# Side-chain changes in a minibinder for an archaeal single-stranded DNA-binding protein

Target, the single-stranded DNA-binding protein of a Desulfurococcaceae archaeon: MGLERSRESPGASAVNVLELRPGMENVTVRVKVLSVGKPRVIETKKGTRTISNAVVGDNTGRVEAVLWGERTTSLKEGDVVEISGAWVTEFRGKVQLNIGKSTSIMRLPEDTIQGEIPEKEPTAPPGLQRRFPPRRPGGRSRRGGSYE

Starting binder, a 63-residue protein with three helices: GVEEEFQEFLSGLLEYLFQGLLSERGARNMFRDFIEEYRDEISDEERRRYRRQFERIIEEFFG

Modelled complex:
Amino acid sequence: MGLERSRESPGASAVNVLELRPGMENVTVRVKVLSVGKPRVIETKKGTRTISNAVVGDNTGRVEAVLWGERTTSLKEGDVVEISGAWVTEFRGKVQLNIGKSTSIMRLPEDTIQGEIPEKEPTAPPGLQRRFPPRRPGGRSRRGGSYE
Amino acid sequence: GVEEEFQEFLSGLLEYLFQGLLSERGARNMFRDFIEEYRDEISDEERRRYRRQFERIIEEFFG
């Protein structure tokens, strides 16, 4: 009896994809996996790491997801999933949903998401554009200035 | 606001990390500098939230 009510999620805090904004933590979304990119290896000073990208969507829009490490194999195109414990960042001006070690993925019935998935994407709020500055003697980056 | 500045900081940090140009120590130094620059403009709660987001990236990248 209570299980059916939990499936309707009357108290669930799932967020619509179009409402995602950088800085959100512990996000829950229910999405269809629209595409999955090939994993790529990135060299770091501590060794190598694997990252892949995916596009996921619901009935409000689509967003790029970043799959970290072991999660690079967690999703396939066509999957319908609930993703919990994700976090949202901005990269190269785009909103990204991050799926990492602490993120849970649960499969849902394929008919959980029905209809067209719009091509709209969430956007970062307007704000000051700041380049990642080179360091200066004296230890402080100039805000809003040019850097060489 | 400071939230937007922090997300742009993370974006720049990720750019360097993805290219292998930044050590964990270097990344932590840059985060510390960001927090010091904005210390008087952010609450303790905001500072903890920014640290959580930064630490997640570091853990995924270096952990």

The site on the target spans strands bearing Ile42, Trp68, Trp87 and Phe91, loops bearing Glu25 and Lys101, and part of the C-terminal tail. All structures and binding outcomes here are predictions, with no experimental measurement behind them. Each mutant makes one change to the binder and is compared with the current lead, the best design up to that point.

## Positions across the helical scaffold

The first mutant carries Arg56→Ala in helix 3. The starting design has no reliable placement on the target, so its residues have no assignable partners. Put simply, the change is predicted to loosen binding. The mutant's placement is also uncertain, leaving no contacts to explain the loss.

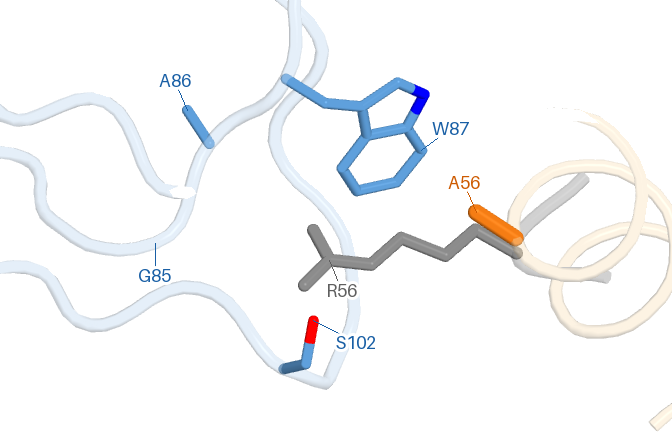
Arg56→Ala with the target's Gly85, Ala86, Trp87 and Ser102; the old side chain is gray, the new one orange and target residues blue. Dashes in these pictures mark polar contacts in a single prediction; the text counts only contacts that most of the models share.

Phe34→Ser replaces an aromatic ring in helix 2, again without a known partner, with a small polar group. This leaves predicted affinity about as it is. Ser34 rests against the target's Phe132, but the contact brings no evident advantage, and the starting design remains the lead.

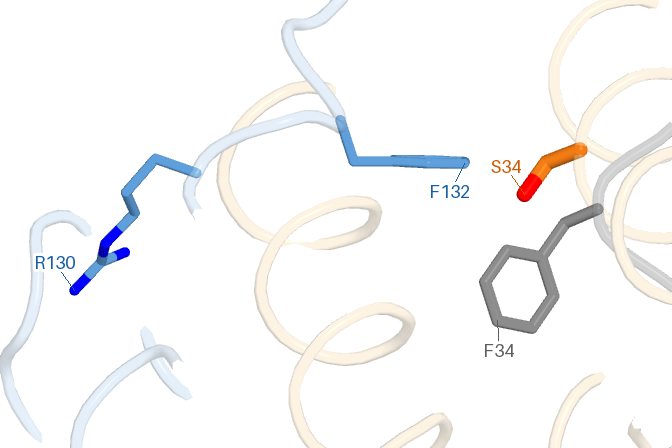
Phe34→Ser with the target's Arg130 and Phe132.

Glu5→Asp shortens an acidic residue in helix 1 whose contacts are likewise undefined. If this change were made, binding would probably be little affected. The charge is conserved, and the binder still finds no convincing position.

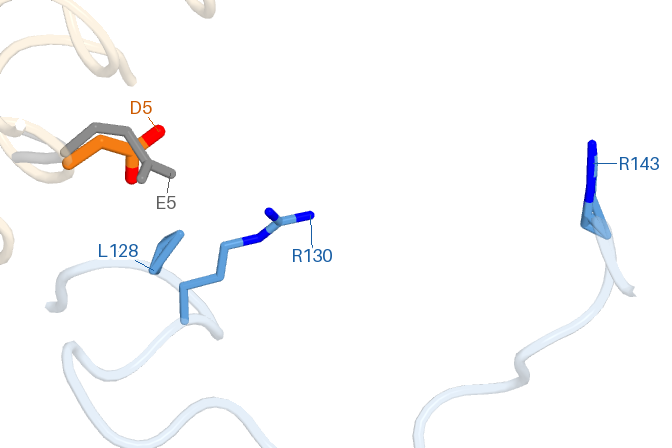
Glu5→Asp with the target's Leu128, Arg130 and Arg143.

Phe61→Pro removes a ring of unknown role near the end of helix 3. Predicted affinity goes down, and the complex stays poorly defined. Proline lacks both the aromatic surface and the backbone NH that a helix uses for hydrogen bonding, so either loss could contribute.

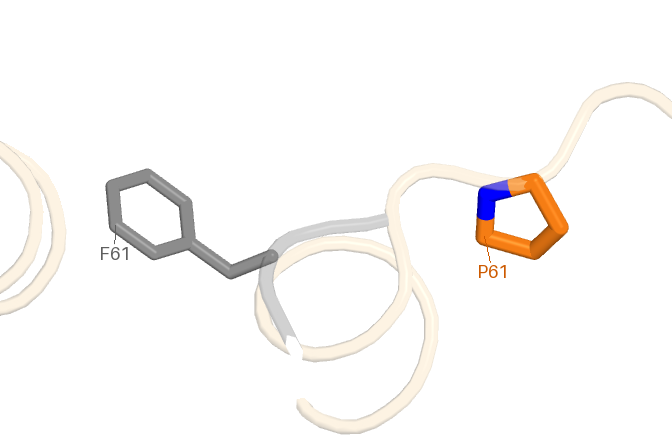
Phe61→Pro, with the old binder laid onto the new pose and no target residue near enough to draw.

Arg49→Tyr exchanges a charged residue in the binder's helix 3, so far without an identifiable partner, for an aromatic one. In short, the mutant is expected to bind much as before. With neither version reliably placed, the result suggests only that another large side chain is tolerated.

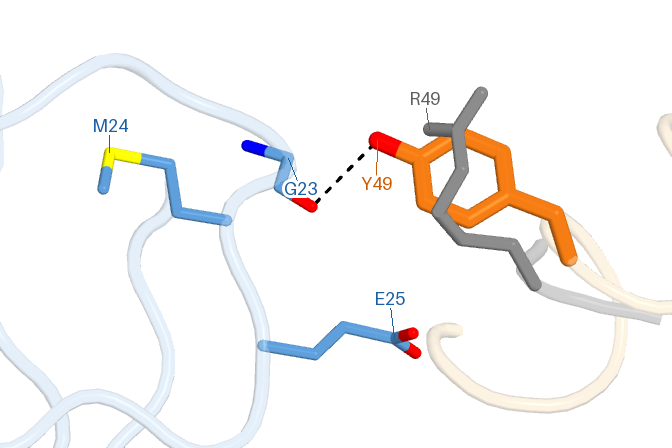
The binder's Arg49→Tyr with the target's Gly23, Met24 and Glu25.

Phe9→Leu trades a helix 1 ring, also without assigned contacts, for a smaller hydrophobic group. This weakens predicted affinity. No dependable interface emerges to show why, although poorer packing between the binder's helices is one possibility.

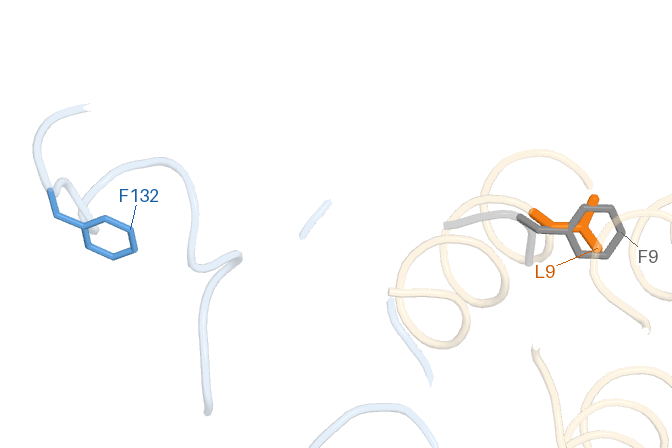
Phe9→Leu with the target's Phe132.

## Helix 3 and the surface around Trp87

Arg56→Lys revisits the arginine of the still unplaced starting design, this time keeping the charge. Were it made, binding would probably stay about the same, so it is not retained. Lys56 lies against the target's Trp87 and hydrogen-bonds to its Ser102. Since alanine fares worse here, a long, positively charged side chain may be useful.

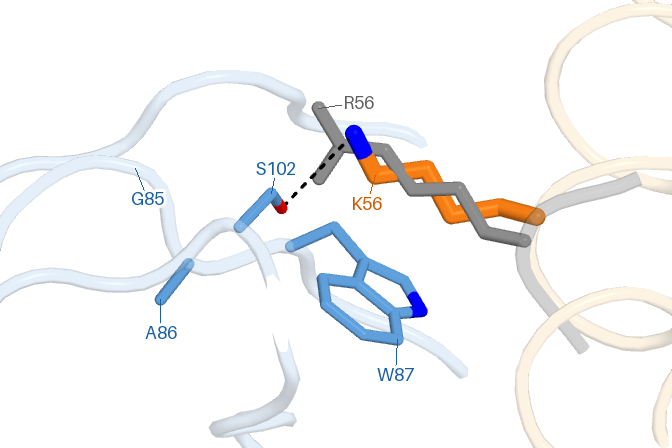
Arg56→Lys with the target's Gly85, Ala86, Trp87 and Ser102.

Glu60→Asn replaces an acid with no established contacts by a shorter, neutral amide. Predicted affinity rises, and this mutant becomes the current lead. The binder now has a defined position, with Asn60 nestled against the target's Trp68, Trp87 and Gly100 and hydrogen-bonded to the backbone of its Lys101. An amide probably suits this aromatic setting because it can form hydrogen bonds without the cost of burying a charge.

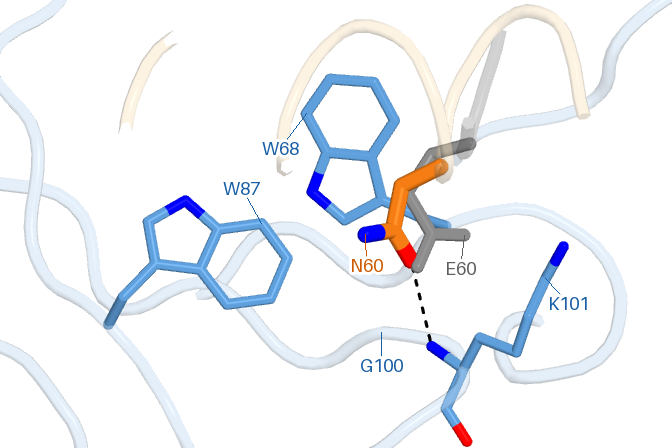
Glu60→Asn with the target's Trp68, Trp87, Gly100 and Lys101.

## Contacts with the strands, loops and tail

Met30→Ile, made on the Asn60 lead, alters a helix 2 residue that leans on Phe132 in the target's tail. Put simply, the mutant is predicted to bind far less tightly. Its position on the target becomes uncertain. Methionine is flexible and adapts well to aromatic rings, whereas the shorter, β-branched isoleucine may be unable to do so here.

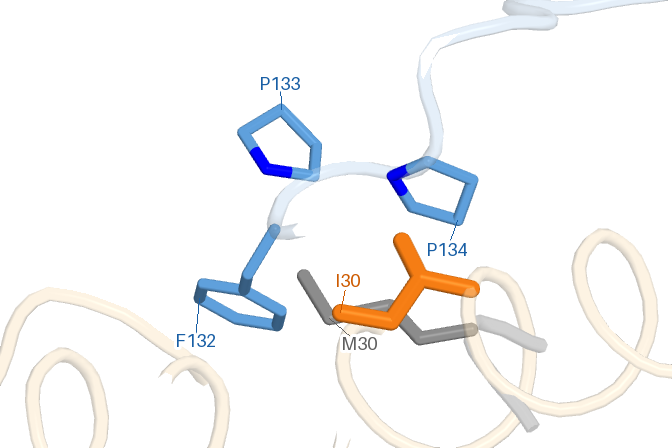
Met30→Ile with the target's Phe132, Pro133 and Pro134.

Ser11→Thr adds a methyl group to a helix 1 residue that hydrogen-bonds to the backbone of the target's Arg92. This greatly weakens predicted affinity, and no reliable placement remains. Threonine keeps the hydroxyl, so the likely difficulty is crowding near the target's backbone or a poorer fit within the helix.

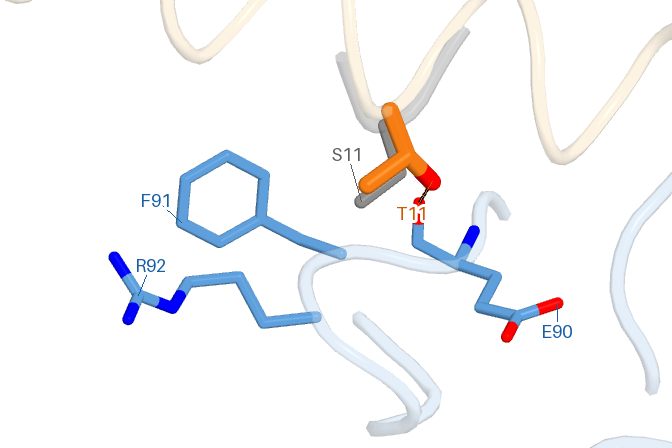
Ser11→Thr with the target's Glu90, Phe91 and Arg92.

Leu14→Ile rearranges a helix 1 side chain that sits against the target's Trp68 and Phe91. If this change were made, binding would probably be severely compromised. The mutant no longer docks convincingly. The two residues are isomers, which suggests that this aromatic surface selects for shape as well as hydrophobicity.

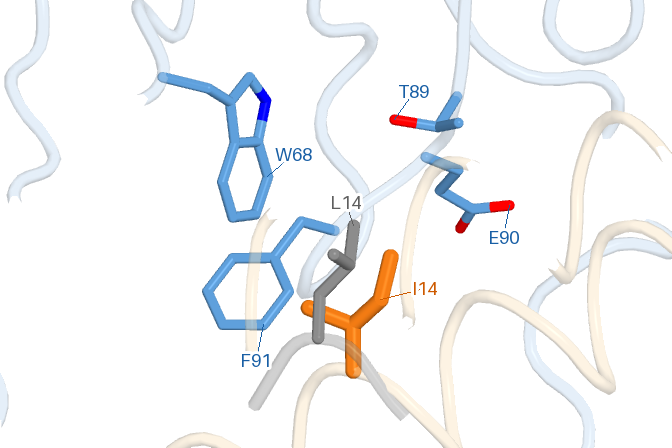
Leu14→Ile with the target's Trp68, Thr89, Glu90 and Phe91.

Arg52→Tyr changes a helix 3 residue that forms a salt bridge with the target's Glu25. Computed affinity falls sharply, and the arrangement of the complex becomes doubtful. Tyrosine cannot supply a positive charge, so loss of the ion pair is the probable cause.

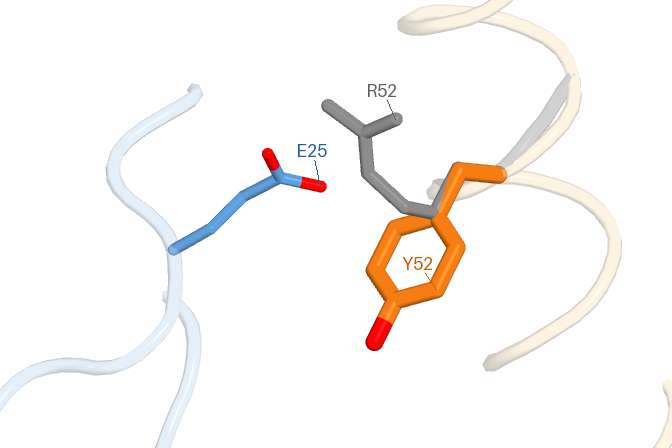
Arg52→Tyr with the target's Glu25, the mutant being laid onto the earlier design's pose.

Phe18→Ser removes a helix 1 ring that contacts the target's Ile42, Ile51, Trp68 and Phe91; the same residue's backbone hydrogen-bonds to the target's Arg40. In plain terms, the mutant is expected to hold the target much more weakly. It has no well-defined position, presumably because a small polar side chain cannot cover this hydrophobic patch.

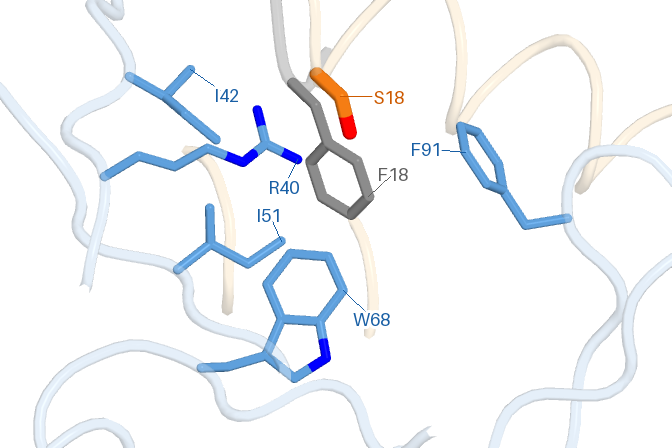
Phe18→Ser with the target's Arg40, Ile42, Ile51, Trp68 and Phe91.

## The edges of the interface

Glu4→Ala trims a residue near the start of helix 1 that only grazes the target's Pro125. The change leaves predicted affinity essentially as it is and is not carried forward. Ala4 makes similarly faint contact with the target's Leu128, as fits a position that contributes little.

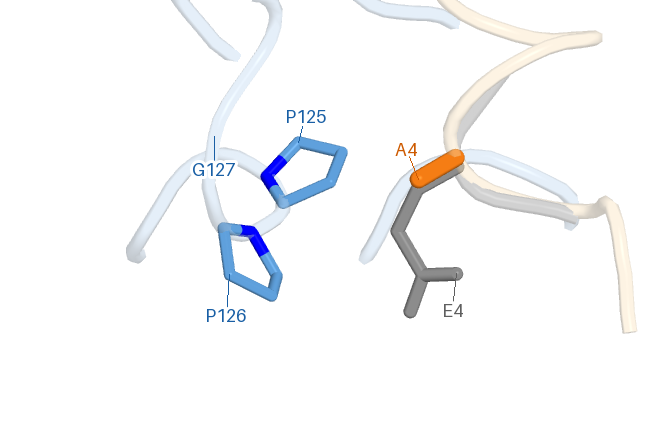
Glu4→Ala with the target's Pro125, Pro126 and Gly127.

Glu59→Arg reverses the charge of a helix 3 residue in light contact with the target's Lys101. With this change, binding would probably be greatly impaired. The binder loses its defined placement, plausibly because the arginine and the lysine repel each other.

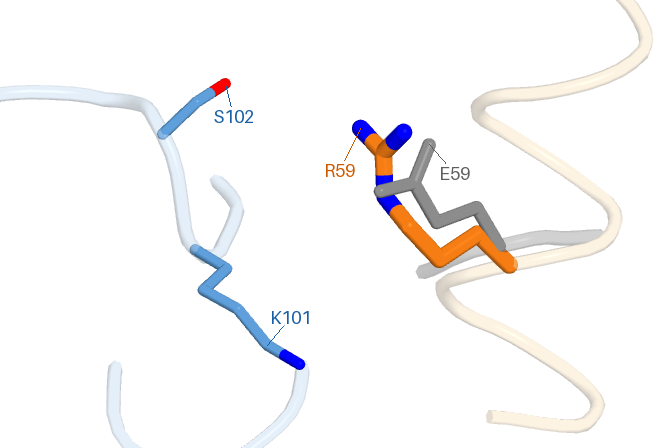
Glu59→Arg with the target's Lys101 and Ser102.

Gln19→Leu makes a polar helix 1 residue hydrophobic where it brushes the target's Arg40, Ile42 and Arg92. Predicted affinity drops, and the mutant cannot be placed with confidence. Such faint contacts offer only a partial explanation, though glutamine may be the better neighbor for arginines.

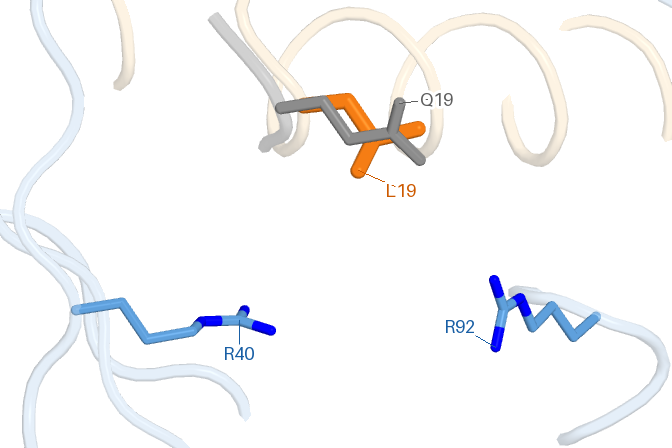
Gln19→Leu with the target's Arg40 and Arg92.

Glu59→Asp keeps the negative charge but shortens the side chain that just reaches the target's Lys101. Put simply, the mutant is predicted to bind far more tightly, and it becomes the current lead, carrying both Asp59 and Asn60. Asp59 packs against that lysine, forms a salt bridge with it and adds a backbone hydrogen bond. Taken with the arginine result, this suggests that the position needs a negative charge held at the shorter distance aspartate provides.

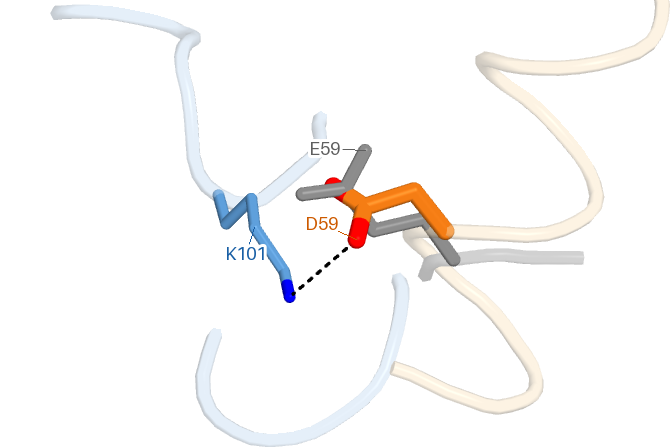
Glu59→Asp with the target's Lys101.

Leu21→Lys puts a charge in the loop after helix 1, where leucine has no consistent contact with the target. This improves predicted affinity, and Lys21 joins Asp59 and Asn60 in the current lead. The lysine only skims Ser146 and Tyr147 in the target's tail, too little to account for the gain. Replacing a possibly exposed hydrophobic group may help indirectly.

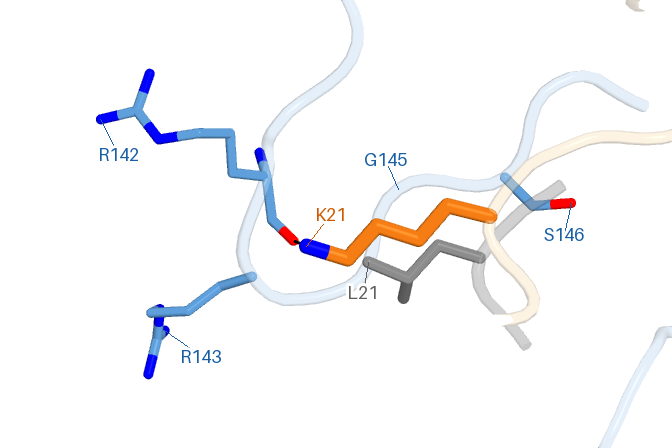
Leu21→Lys with the target's Arg142, Arg143, Gly145 and Ser146.

Arg49→Ser shortens a residue in the binder's helix 3 that lies in marginal contact with the target's Glu25. If it were made, binding would probably be weakened, so the lead keeps arginine. Ser49 makes the same marginal contact, which leaves the loss unexplained. Because tyrosine is tolerated in the starting design, size or helix stability may matter more than charge, although the backgrounds differ.

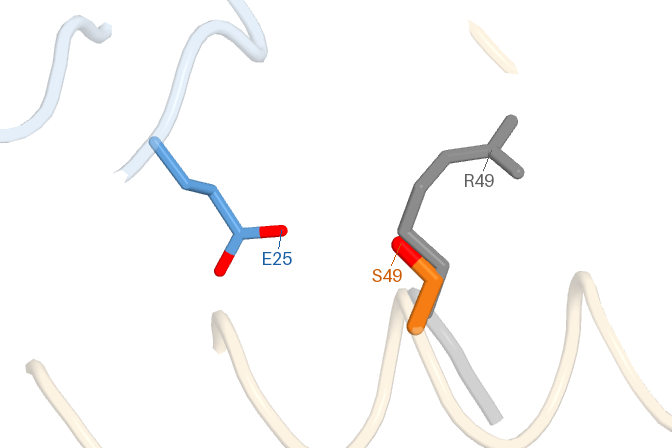
The binder's Arg49→Ser with the target's Glu25.

## What the target asks of a binder

The best design combines Glu60→Asn, Glu59→Asp and Leu21→Lys. It is predicted to bind far better than the starting design, with a confidently modelled interface.

Its sequence: GVEEEFQEFLSGLLEYLFQGKLSERGARNMFRDFIEEYRDEISDEERRRYRRQFERIIDNFFG

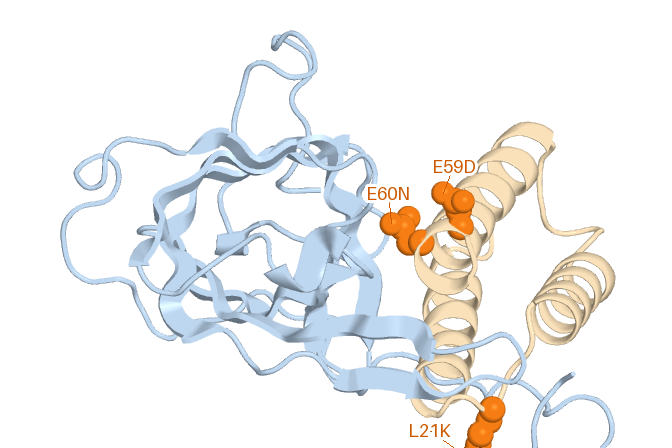
The whole final complex, with the target pale blue, the binder pale orange and side chains that differ from the start as orange spheres.

The predictions favor a hydrophobic center, with the binder's Leu14 and Phe18 covering the target's Trp68 and Phe91. The binder's Phe61 joins them, contacting the target's Ile42, Thr44, Arg49 and Trp68. Beside this center, the models prefer a neutral amide at binder position 60, against the target's Trp68 and Trp87, and a small serine at position 11, which in the final complex hydrogen-bonds to the backbone of the target's Glu90.

Around these contacts, the predictions favor complementary charges: a short acid at binder position 59 for the target's Lys101, and long basic side chains at 52 and 56 for its Glu25. They also favor methionine at 30, which now rests on the target's Tyr147, and lysine over leucine at 21. The tail contacts shift between models and deserve less trust.

The changes to avoid, on the same computed evidence, are β-branched residues at binder positions 11, 14 and 30, loss of the rings at 9, 18 and 61, a positive charge at 59, tyrosine at 52, leucine at 19, and small side chains at 49 and 56. Even chemically conservative changes can have large predicted effects at this interface, so side-chain length and branching need as much attention as charge and hydrophobicity.